The target is an SMI1/KNR4 family protein from Actinoplanes.

Target sequence: MVLTDWHRLLTTAAGFQLRPGATEEDLALHEEQLAAVLPLQLRRLYLISDGVYDERGRWFVIWPLAELPGRNETEWAKDGPRRRELVAFGDDGTGGSFCVPRDGGPEVFLWDTLTTAPLWLANDLGDFWTSRTG

Starting minibinder sequence: MKKYKFSEKDKERIEFIRRVIEKDPKLKELFNKYKEKFDLKSDEESVDFLYDLMKYRLENFFKNPKYKGNEETLIKKLEKALENLLKR

Modelled complex:
């Protein structure tokens, strides 16, 4: 069994505040609102913690699940077709959005409002989180 | 107080960012407000934190071996980042 142990990873790094996990019903509802398939590891993260708060910078580095539809709809309307292939789930506090493919693919990208292309960050969310917090 | 595990390449980039901030009066003003808002104890700590937050967004800029000739691009990126941080 080689699955990301989100409870361990989220609690190992200092400076993050966790929330109660979302339910499977919440995930189904918000996936429908997004018209997207969230990758397995992001779903598992949300079941452990519905958003992750960065205490150092005082913002949600990973957004509460309920915020995803509205935040993405705004950016999908504003940015071009390449952005519409992505679902943002968090941000770096400085104008970069962390994204996954809308079709459930596992890779993680950065979308910067000053560019026209996604920047590849990691093969999956476990690697992303480890790289981001390590 | 967070200790960062910055490579020698990261340190070179951080020093360049520091110098660019010192050169641009508007950027220096935003930086000082950011330092105060986040209760950062030194300019060094403040640039370290800013770089850590922005590192993915700055990778393509710094991968260009001629990046030192493109200060205006970095100024715009830093200005936008600091403005976003100040809005929170």
């Amino acid at each position: 069994m080689v699955l990301t142990d989100w409870h361990r990873l989220l609690t190992t790094a200092a400076g993050f505040q966790l929330r109660p996990g979302a339910t499977e019903e919440d995930l189904a509802l918000h996936e429908e609102q997004l018209a997207a398939v969230l990758p397995l590891q992001l779903r598992r993260l949300y079941l452990i913690s519905d958003g992750v708060y960065d205490e150092r910078g005082r913002w949600f580095v990973i957004w509460p699940l309920a915020e995803l539809p509205g935040r993405n709809e705004t950016e999908w309307a504003k940015d071009g077709p390449r952005r519409r292939e992505l679902v943002a789930f968090g941000d770096d506090g400085t104008g970069g959005s962390f994204c996954v493919p809308r079709d459930g693919g596992p890779e993680v990208f950065l979308w910067d409002t000053l560019t026209t292309a996604p920047l590849w960050l990691a093969n999956d969310l476990g690697d992303f989180w480890t790289s981001r917090t390590g | 107080m967070k200790k960062y595990k910055f490579s020698e390449k990261d340190k070179e980039r951080i020093e360049f960012i520091r110098r660019v901030i010192e050169k641009d009066p508007k950027l220096k003003e935003l930086f000082n407000k950011y330092k105060e808002k986040f209760d950062l104890k030194s300019d060094e700590e403040s640039v370290d934190f800013l770089y850590d937050l922005m590192k993915y967004r700055l990778e393509n800029f710094f991968k260009n071996p001629k990046y030192k000739g493109n200060e205006e691009t970095l100024i715009k990126k830093l200005e936008k980042a600091l403005e976003n941080l100040l809005k929170r």

All structures and changes in binding described here are computed predictions, and none is confirmed by measurement.

Which better describes the K2D, R57H mutant: a stronger binder than its parent, the starting design, or a weaker one?

Prediction: Neither; it binds about equally, so the parent stays. In helix 3, His57 gives up arginine's salt bridge to target Asp112 but still touches Leu110 and hydrogen bonds to Thr94. A new hydrogen bond to target Asp92 may compensate. Loop position 2 makes no lasting contact either way.

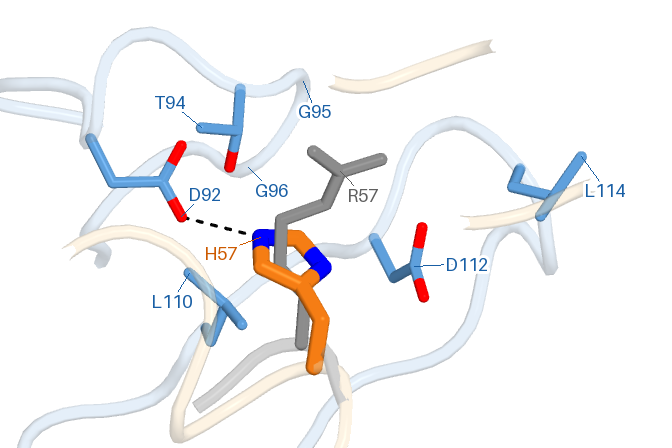
R57H, with the old side chain in gray, the new in orange and target residues, including Asp92, Thr94 and Asp112, in blue. These views use one predicted model apiece and draw its polar contacts as dashes; only those that persist from model to model count as bonds in the text.

In terms of binding, is the N60H, K80Y mutant an improvement or a regression?

Prediction: An improvement, and it becomes the parent. Lys80 in helix 4 only grazes the target, whereas Tyr80 lays its ring against target Thr113 and Leu114 and hydrogen bonds to Thr113. His60 in helix 3 makes no steady contact, so tyrosine is the likelier contributor, though the edits are not tested separately.

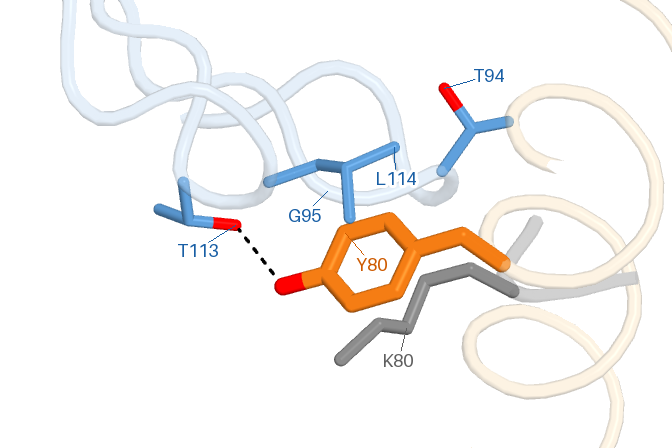
K80Y beside target Thr94, Gly95, Thr113 and Leu114.

Compare the F49M mutant with the parent: which binds the target more tightly?

Prediction: The mutant, so Met49 is carried forward. Both side chains rest against target Arg56 from helix 3, and binder Tyr80 gains a contact with target Gly95. Flexible methionine may fit along the arginine better than a rigid ring, but the contacts do not settle the reason.

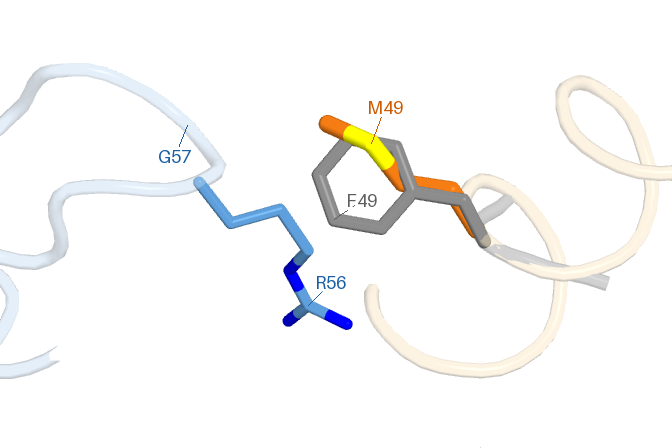
F49M beside target Arg56 and Gly57.

Do K37R and M54R together leave binding intact?

Prediction: No, they impair it. Position 37 in helix 2 keeps its backbone hydrogen bond to target Arg58. In helix 3, Met54 lies against target Thr94, and Arg54 adds salt bridges to Asp92 and Asp112. However, binder Tyr56 and Arg57 lose hydrogen bonds to target Ser131 and the Thr94 backbone, respectively. Disturbing these neighbours may cost more than the new bridges repay.

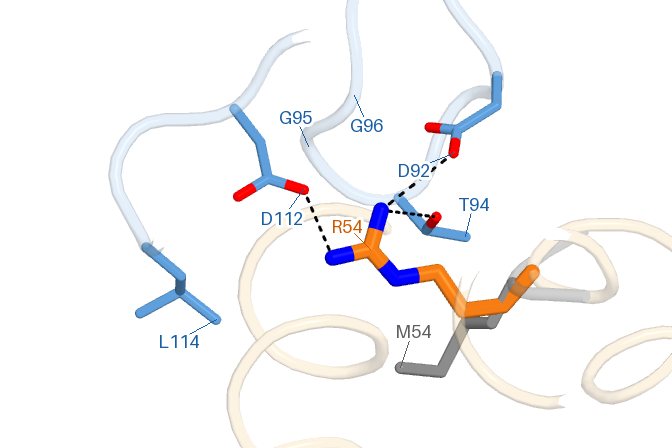
M54R near target Asp92, Thr94 and Asp112.

Would the A81K, R88M mutant be a stronger or a weaker candidate for binding?

Prediction: Far weaker, it seems, and it cannot be placed reliably on the target. In the parent, Ala81 of helix 4 sits against target Thr94, while the terminal Arg88 touches target Trp59 and Gly93 and pairs with Asp91. Crowding at 81, lost charge at 88, or both could be responsible.

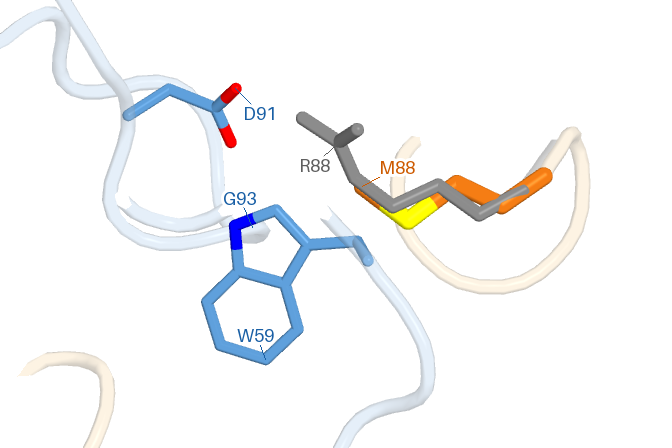
R88M laid onto the parent's pose, near target Trp59, Asp91 and Gly93.

Does the combination of E79A and Y80K favour binding or disfavour it?

Prediction: Disfavours it. Position 79 in helix 4 has no stable contact before or after. Lys80 still reaches target Leu114 but lacks tyrosine's contacts with Gly95 and Thr113, which supports the idea that the ring and its hydroxyl are useful here.

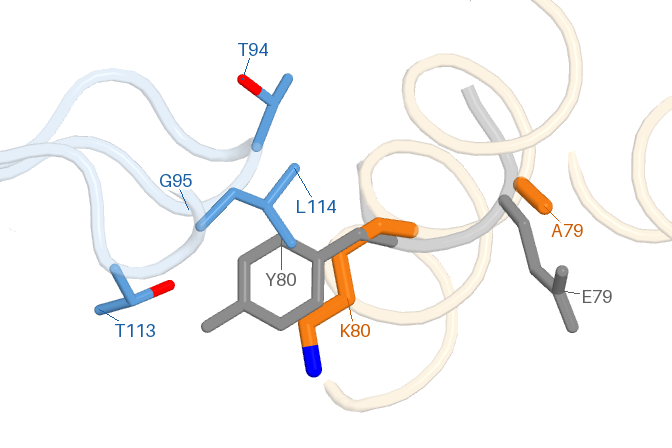
Y80K and E79A, with target Gly95, Thr113 and Leu114.

Is the K55R, Y56D mutant better described as a stronger binder than the parent, or a weaker one?

Prediction: Neither; it is about equivalent, and the parent stays. In helix 3, Arg55 loses lysine's hydrogen bond to the backbone of target Ser131. Asp56 still touches target Leu121 and trades tyrosine's hydrogen bonds for a salt bridge to Arg132, while binder Arg57 gains a bridge to target Asp92. Gains and losses plausibly cancel.

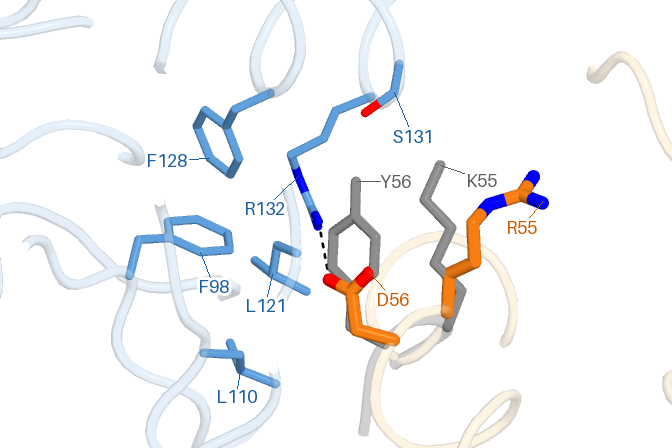
Y56D and K55R near target Leu121, Ser131 and Arg132.

For binding, is the Y56F, R57G mutant an improvement or a regression over the parent?

Prediction: A large regression. Gly57 has no side chain to lean on target Leu110 or pair with Asp112, and glycine tends to destabilize helices. The binder shifts, and helix 2 loses contacts with target Gly57 and Arg58. Binder Phe56 meets a broad hydrophobic patch, including target Phe98 and Trp129, but that apparently cannot make up the difference.

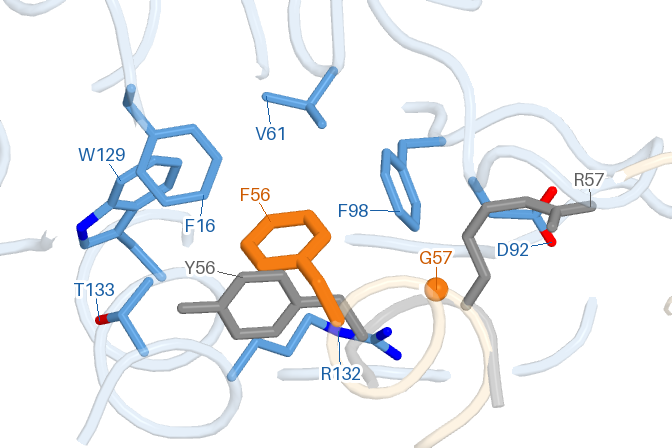
Y56F and R57G, with the parent laid onto the new pose, near target Asp92, Phe98, Trp129 and Arg132.

Which binds more tightly, the A81Y mutant or the parent?

Prediction: The parent, by a wide margin. Tyr81 touches target Thr94 as alanine does, but binder Met54 loses that threonine and binder Tyr80 no longer rests on target Thr113. The large ring probably wedges apart a closely fitted region.

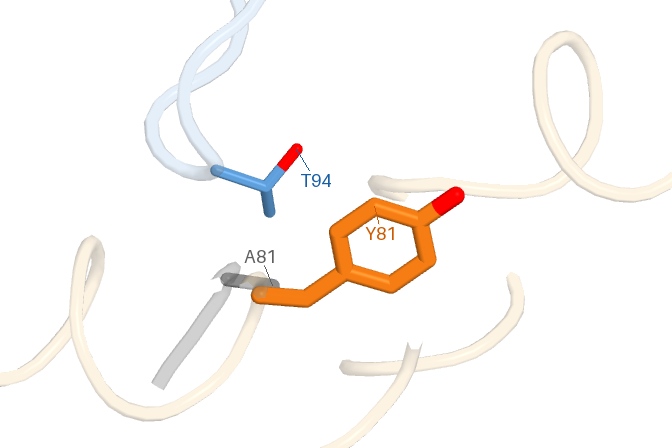
A81Y beside target Thr94.

Does F38D leave binding intact?

Prediction: No, it impairs binding. Phe38 in helix 2 covers target Gly57, where the lack of a side chain lets a ring approach the backbone. Asp38 instead forms a salt bridge with target Arg58, but binder Asp39 loses its own bridge to that residue and the pose moves. The edit seems to sacrifice packing merely to relocate a charge pair.

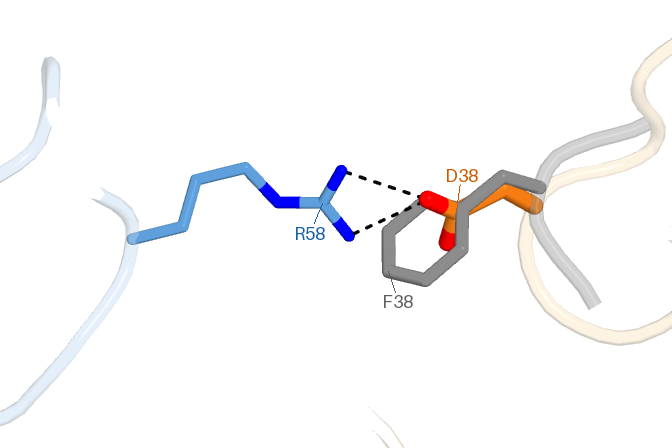
F38D beside target Arg58, with the parent laid onto the new pose.

Would the F16Y, Y56F mutant make a stronger or a weaker binding candidate?

Prediction: Stronger, it seems, and it becomes the parent. Without its hydroxyl, ring 56 exchanges hydrogen bonds for a seat among target Phe98, Leu121, Phe128, Ser131 and Arg132, a largely hydrophobic setting that should suit phenylalanine. Binder Asp52 and Arg57 gain salt bridges to target Arg132 and Asp92, respectively. Tyr16 in helix 1 makes no lasting contact, though it could help indirectly.

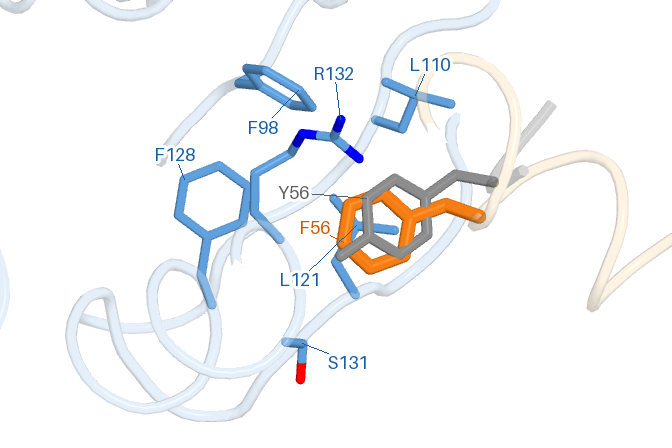
Y56F among target Phe98, Leu121, Phe128 and Arg132.

Does R88E favour binding or disfavour it?

Prediction: Strongly disfavours it, and no dependable bound arrangement emerges. Arg88 lies along target Trp59 and Gly93 and pairs with Asp91. Glutamate would bring a negative charge to that aspartate, probably turning attraction into repulsion.

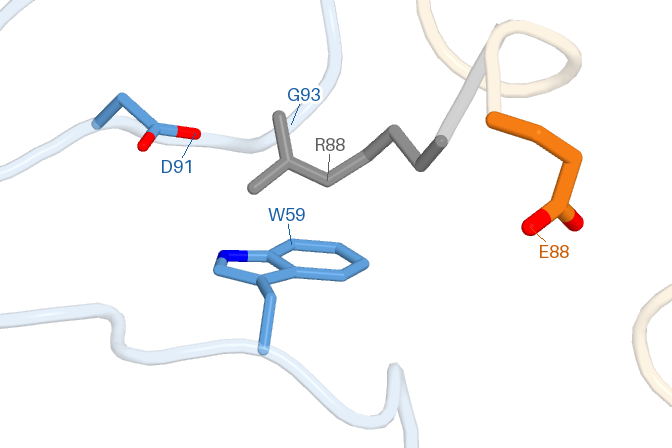
R88E laid onto the parent's pose, near target Trp59, Asp91 and Gly93.

Which better describes the A81Q mutant: a stronger binder than the parent, or a weaker one?

Prediction: A much weaker one. Alanine nestles against target Thr94, whereas the longer, polar glutamine only brushes Thr94 and Trp59. Binder Asp39 and Asp52 lose salt bridges to target Arg58 and Arg132, respectively, suggesting that a poor fit here is felt across the interface.

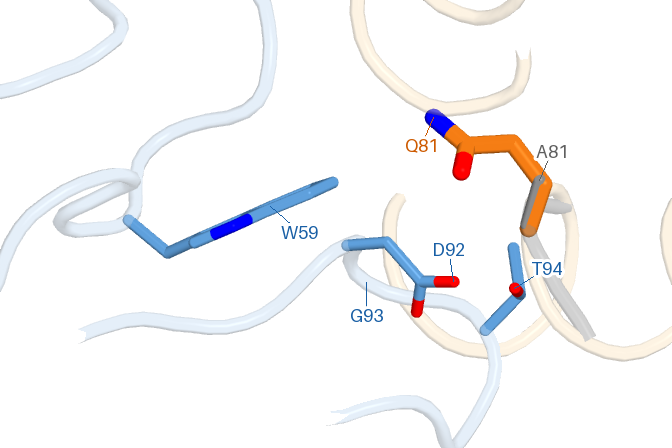
A81Q near target Trp59 and Thr94, with the parent laid onto the new pose.

In binding terms, is the K55R, F56Y mutant an improvement or a regression?

Prediction: A regression. Tyr56 keeps target Leu121 but loses the rest of phenylalanine's pocket, including Phe98 and Phe128. Arg55 lacks lysine's hydrogen bond to the backbone of target Gly134, and binder Asp52 loses its bridge to target Arg132. This fits a preference for Phe56, although either edit may contribute.

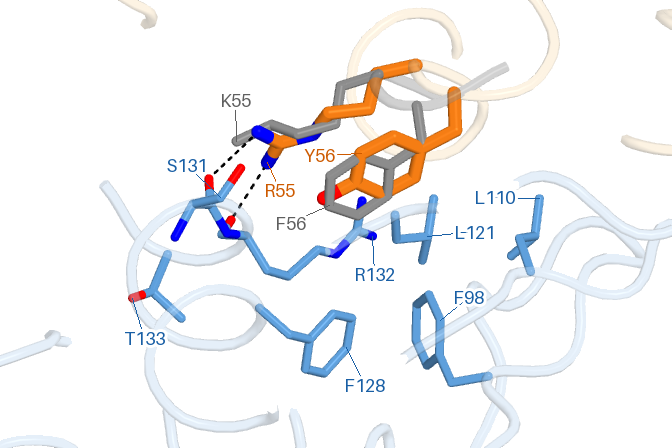
F56Y and K55R near target Phe98, Leu121, Phe128 and Arg132.

Compare the A81M mutant with the parent: which holds the target more tightly?

Prediction: The parent does, by far. Met81 stays against target Thr94, but binder Arg57 no longer packs there, and binder Lys55 loses hydrogen bonds to the backbone of target Ser131 and Gly134. Even a flexible, nonpolar replacement fares badly, which points to size as the problem.

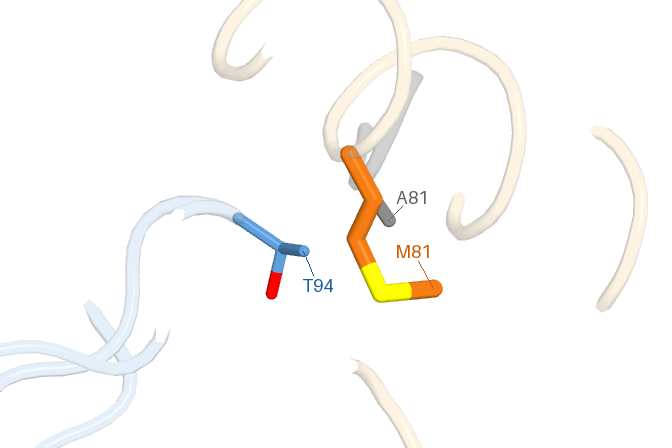
A81M beside target Thr94.

Does binding stay intact with D52Q and Y80L?

Prediction: No, it is severely impaired. Asp52 in helix 3 forms salt bridges with target Arg56 and Arg132, whereas neutral Gln52 only hydrogen bonds to the Arg132 backbone. Leu80 retains target Gly95 and Leu114 but loses Thr113. Each edit removes polar interactions, and their shares of the damage cannot be separated.

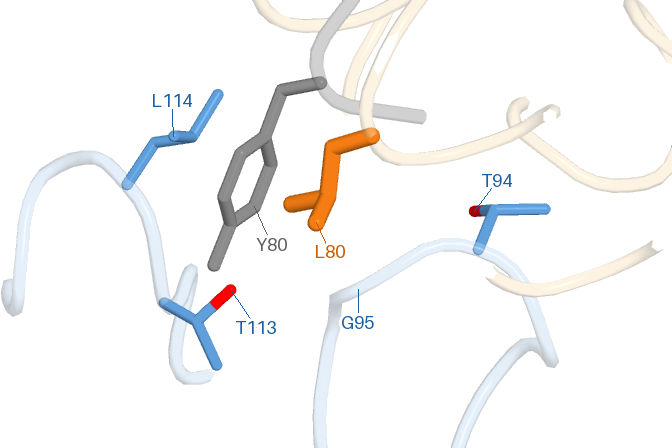
Y80L beside target Gly95, Thr113 and Leu114.

Would the F56H, Y80K mutant be a stronger or a weaker candidate for binding the target?

Prediction: Weaker, it seems. The smaller, more polar His56 touches target Leu121 and Arg132 but misses Phe98 and Phe128. Lys80 loses the hydrogen bond to target Thr113 and only skims Thr94 and Leu114. Reduced packing at both sites is a likely explanation.

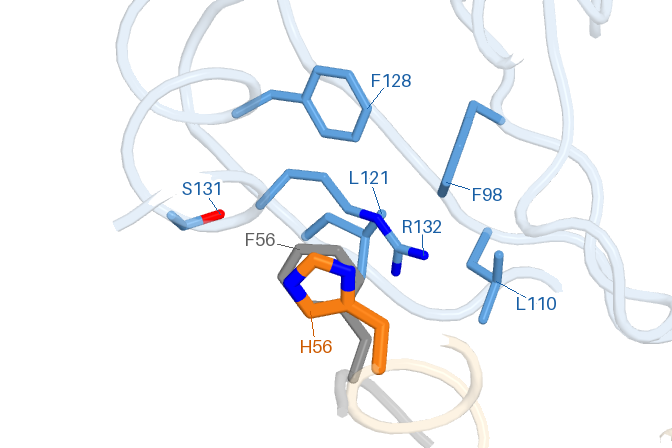
F56H near target Phe98, Leu121, Phe128 and Arg132.

Do D52G and R88Y together favour binding or disfavour it?

Prediction: They strongly disfavour it. Gly52 forfeits the salt bridges to target Arg56 and Arg132 and may loosen helix 3. Tyr88 preserves contact with target Trp59 and Gly93 but offers Asp91 a hydrogen bond in place of a salt bridge. Lost charge pairing at either site could account for the drop.

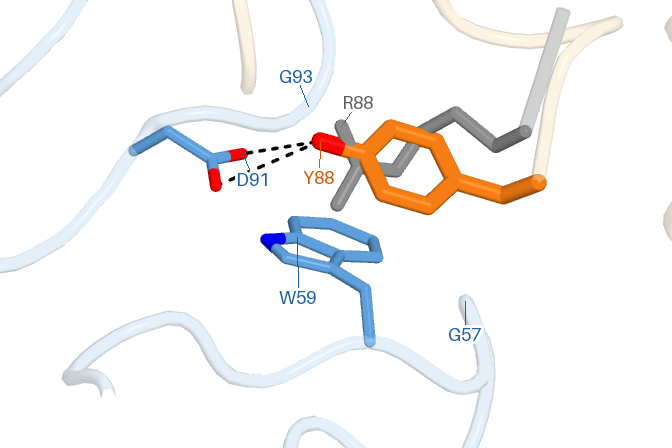
R88Y near target Trp59, Asp91 and Gly93.

Is the F38G, A81S mutant a stronger binder than the parent, or a weaker one?

Prediction: A much weaker one. Gly38 leaves target Gly57 uncovered and scarcely reaches Arg58. Ser81 still meets target Thr94, but binder Tyr80 loses its packing against target Thr113. The missing ring, the added hydroxyl or both may matter, so serine cannot be judged alone.

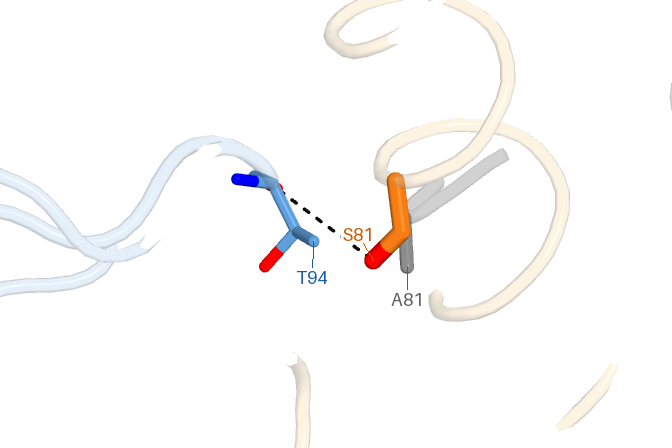
A81S beside target Thr94.

The best design overall carries F16Y, F49M, Y56F, N60H and K80Y. It is predicted to bind far better than the starting design, with a confidently modelled interface.

Final sequence: MKKYKFSEKDKERIEYIRRVIEKDPKLKELFNKYKEKFDLKSDEESVDMLYDLMKFRLEHFFKNPKYKGNEETLIKKLEYALENLLKR

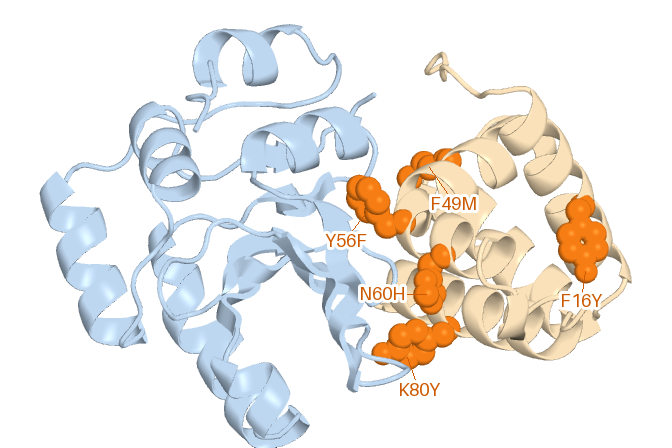
The final complex, with the target in pale blue, the binder in pale orange and side chains that differ from the start as orange spheres.

The predictions favour a binder that fits closely around the target loop containing Thr94, with Leu53, Met54, Ala81 and Leu85 of the binder gathered against that threonine. Position 81 is best kept as alanine, since tyrosine, glutamine and methionine each sharply weaken predicted binding. Around this centre, the favoured side chains are Phe56 in the pocket formed by target Phe98, Leu121 and Phe128, Tyr80 against target Thr113 and Leu114, Phe38 over target Gly57, and Met49 along target Arg56.

They also favour matched charges: binder Arg88 with target Asp91, binder Asp52 with target Arg56 and Arg132, and binder Arg57 with target Asp92 and Asp112. The evidence for positions 52, 56, 57 and 80 comes from paired edits and is less direct. There is some latitude too, as His57 and Asp56 each appear in a mutant that matches its parent.

The changes to avoid, by these predictions, are bulk at 81, a negative charge at 88, loss of the ring at 38 or 80, and glycine in place of a contacting side chain. A new salt bridge deserves caution when it comes at the expense of existing contacts, as in the mutants carrying Asp38 or Arg54.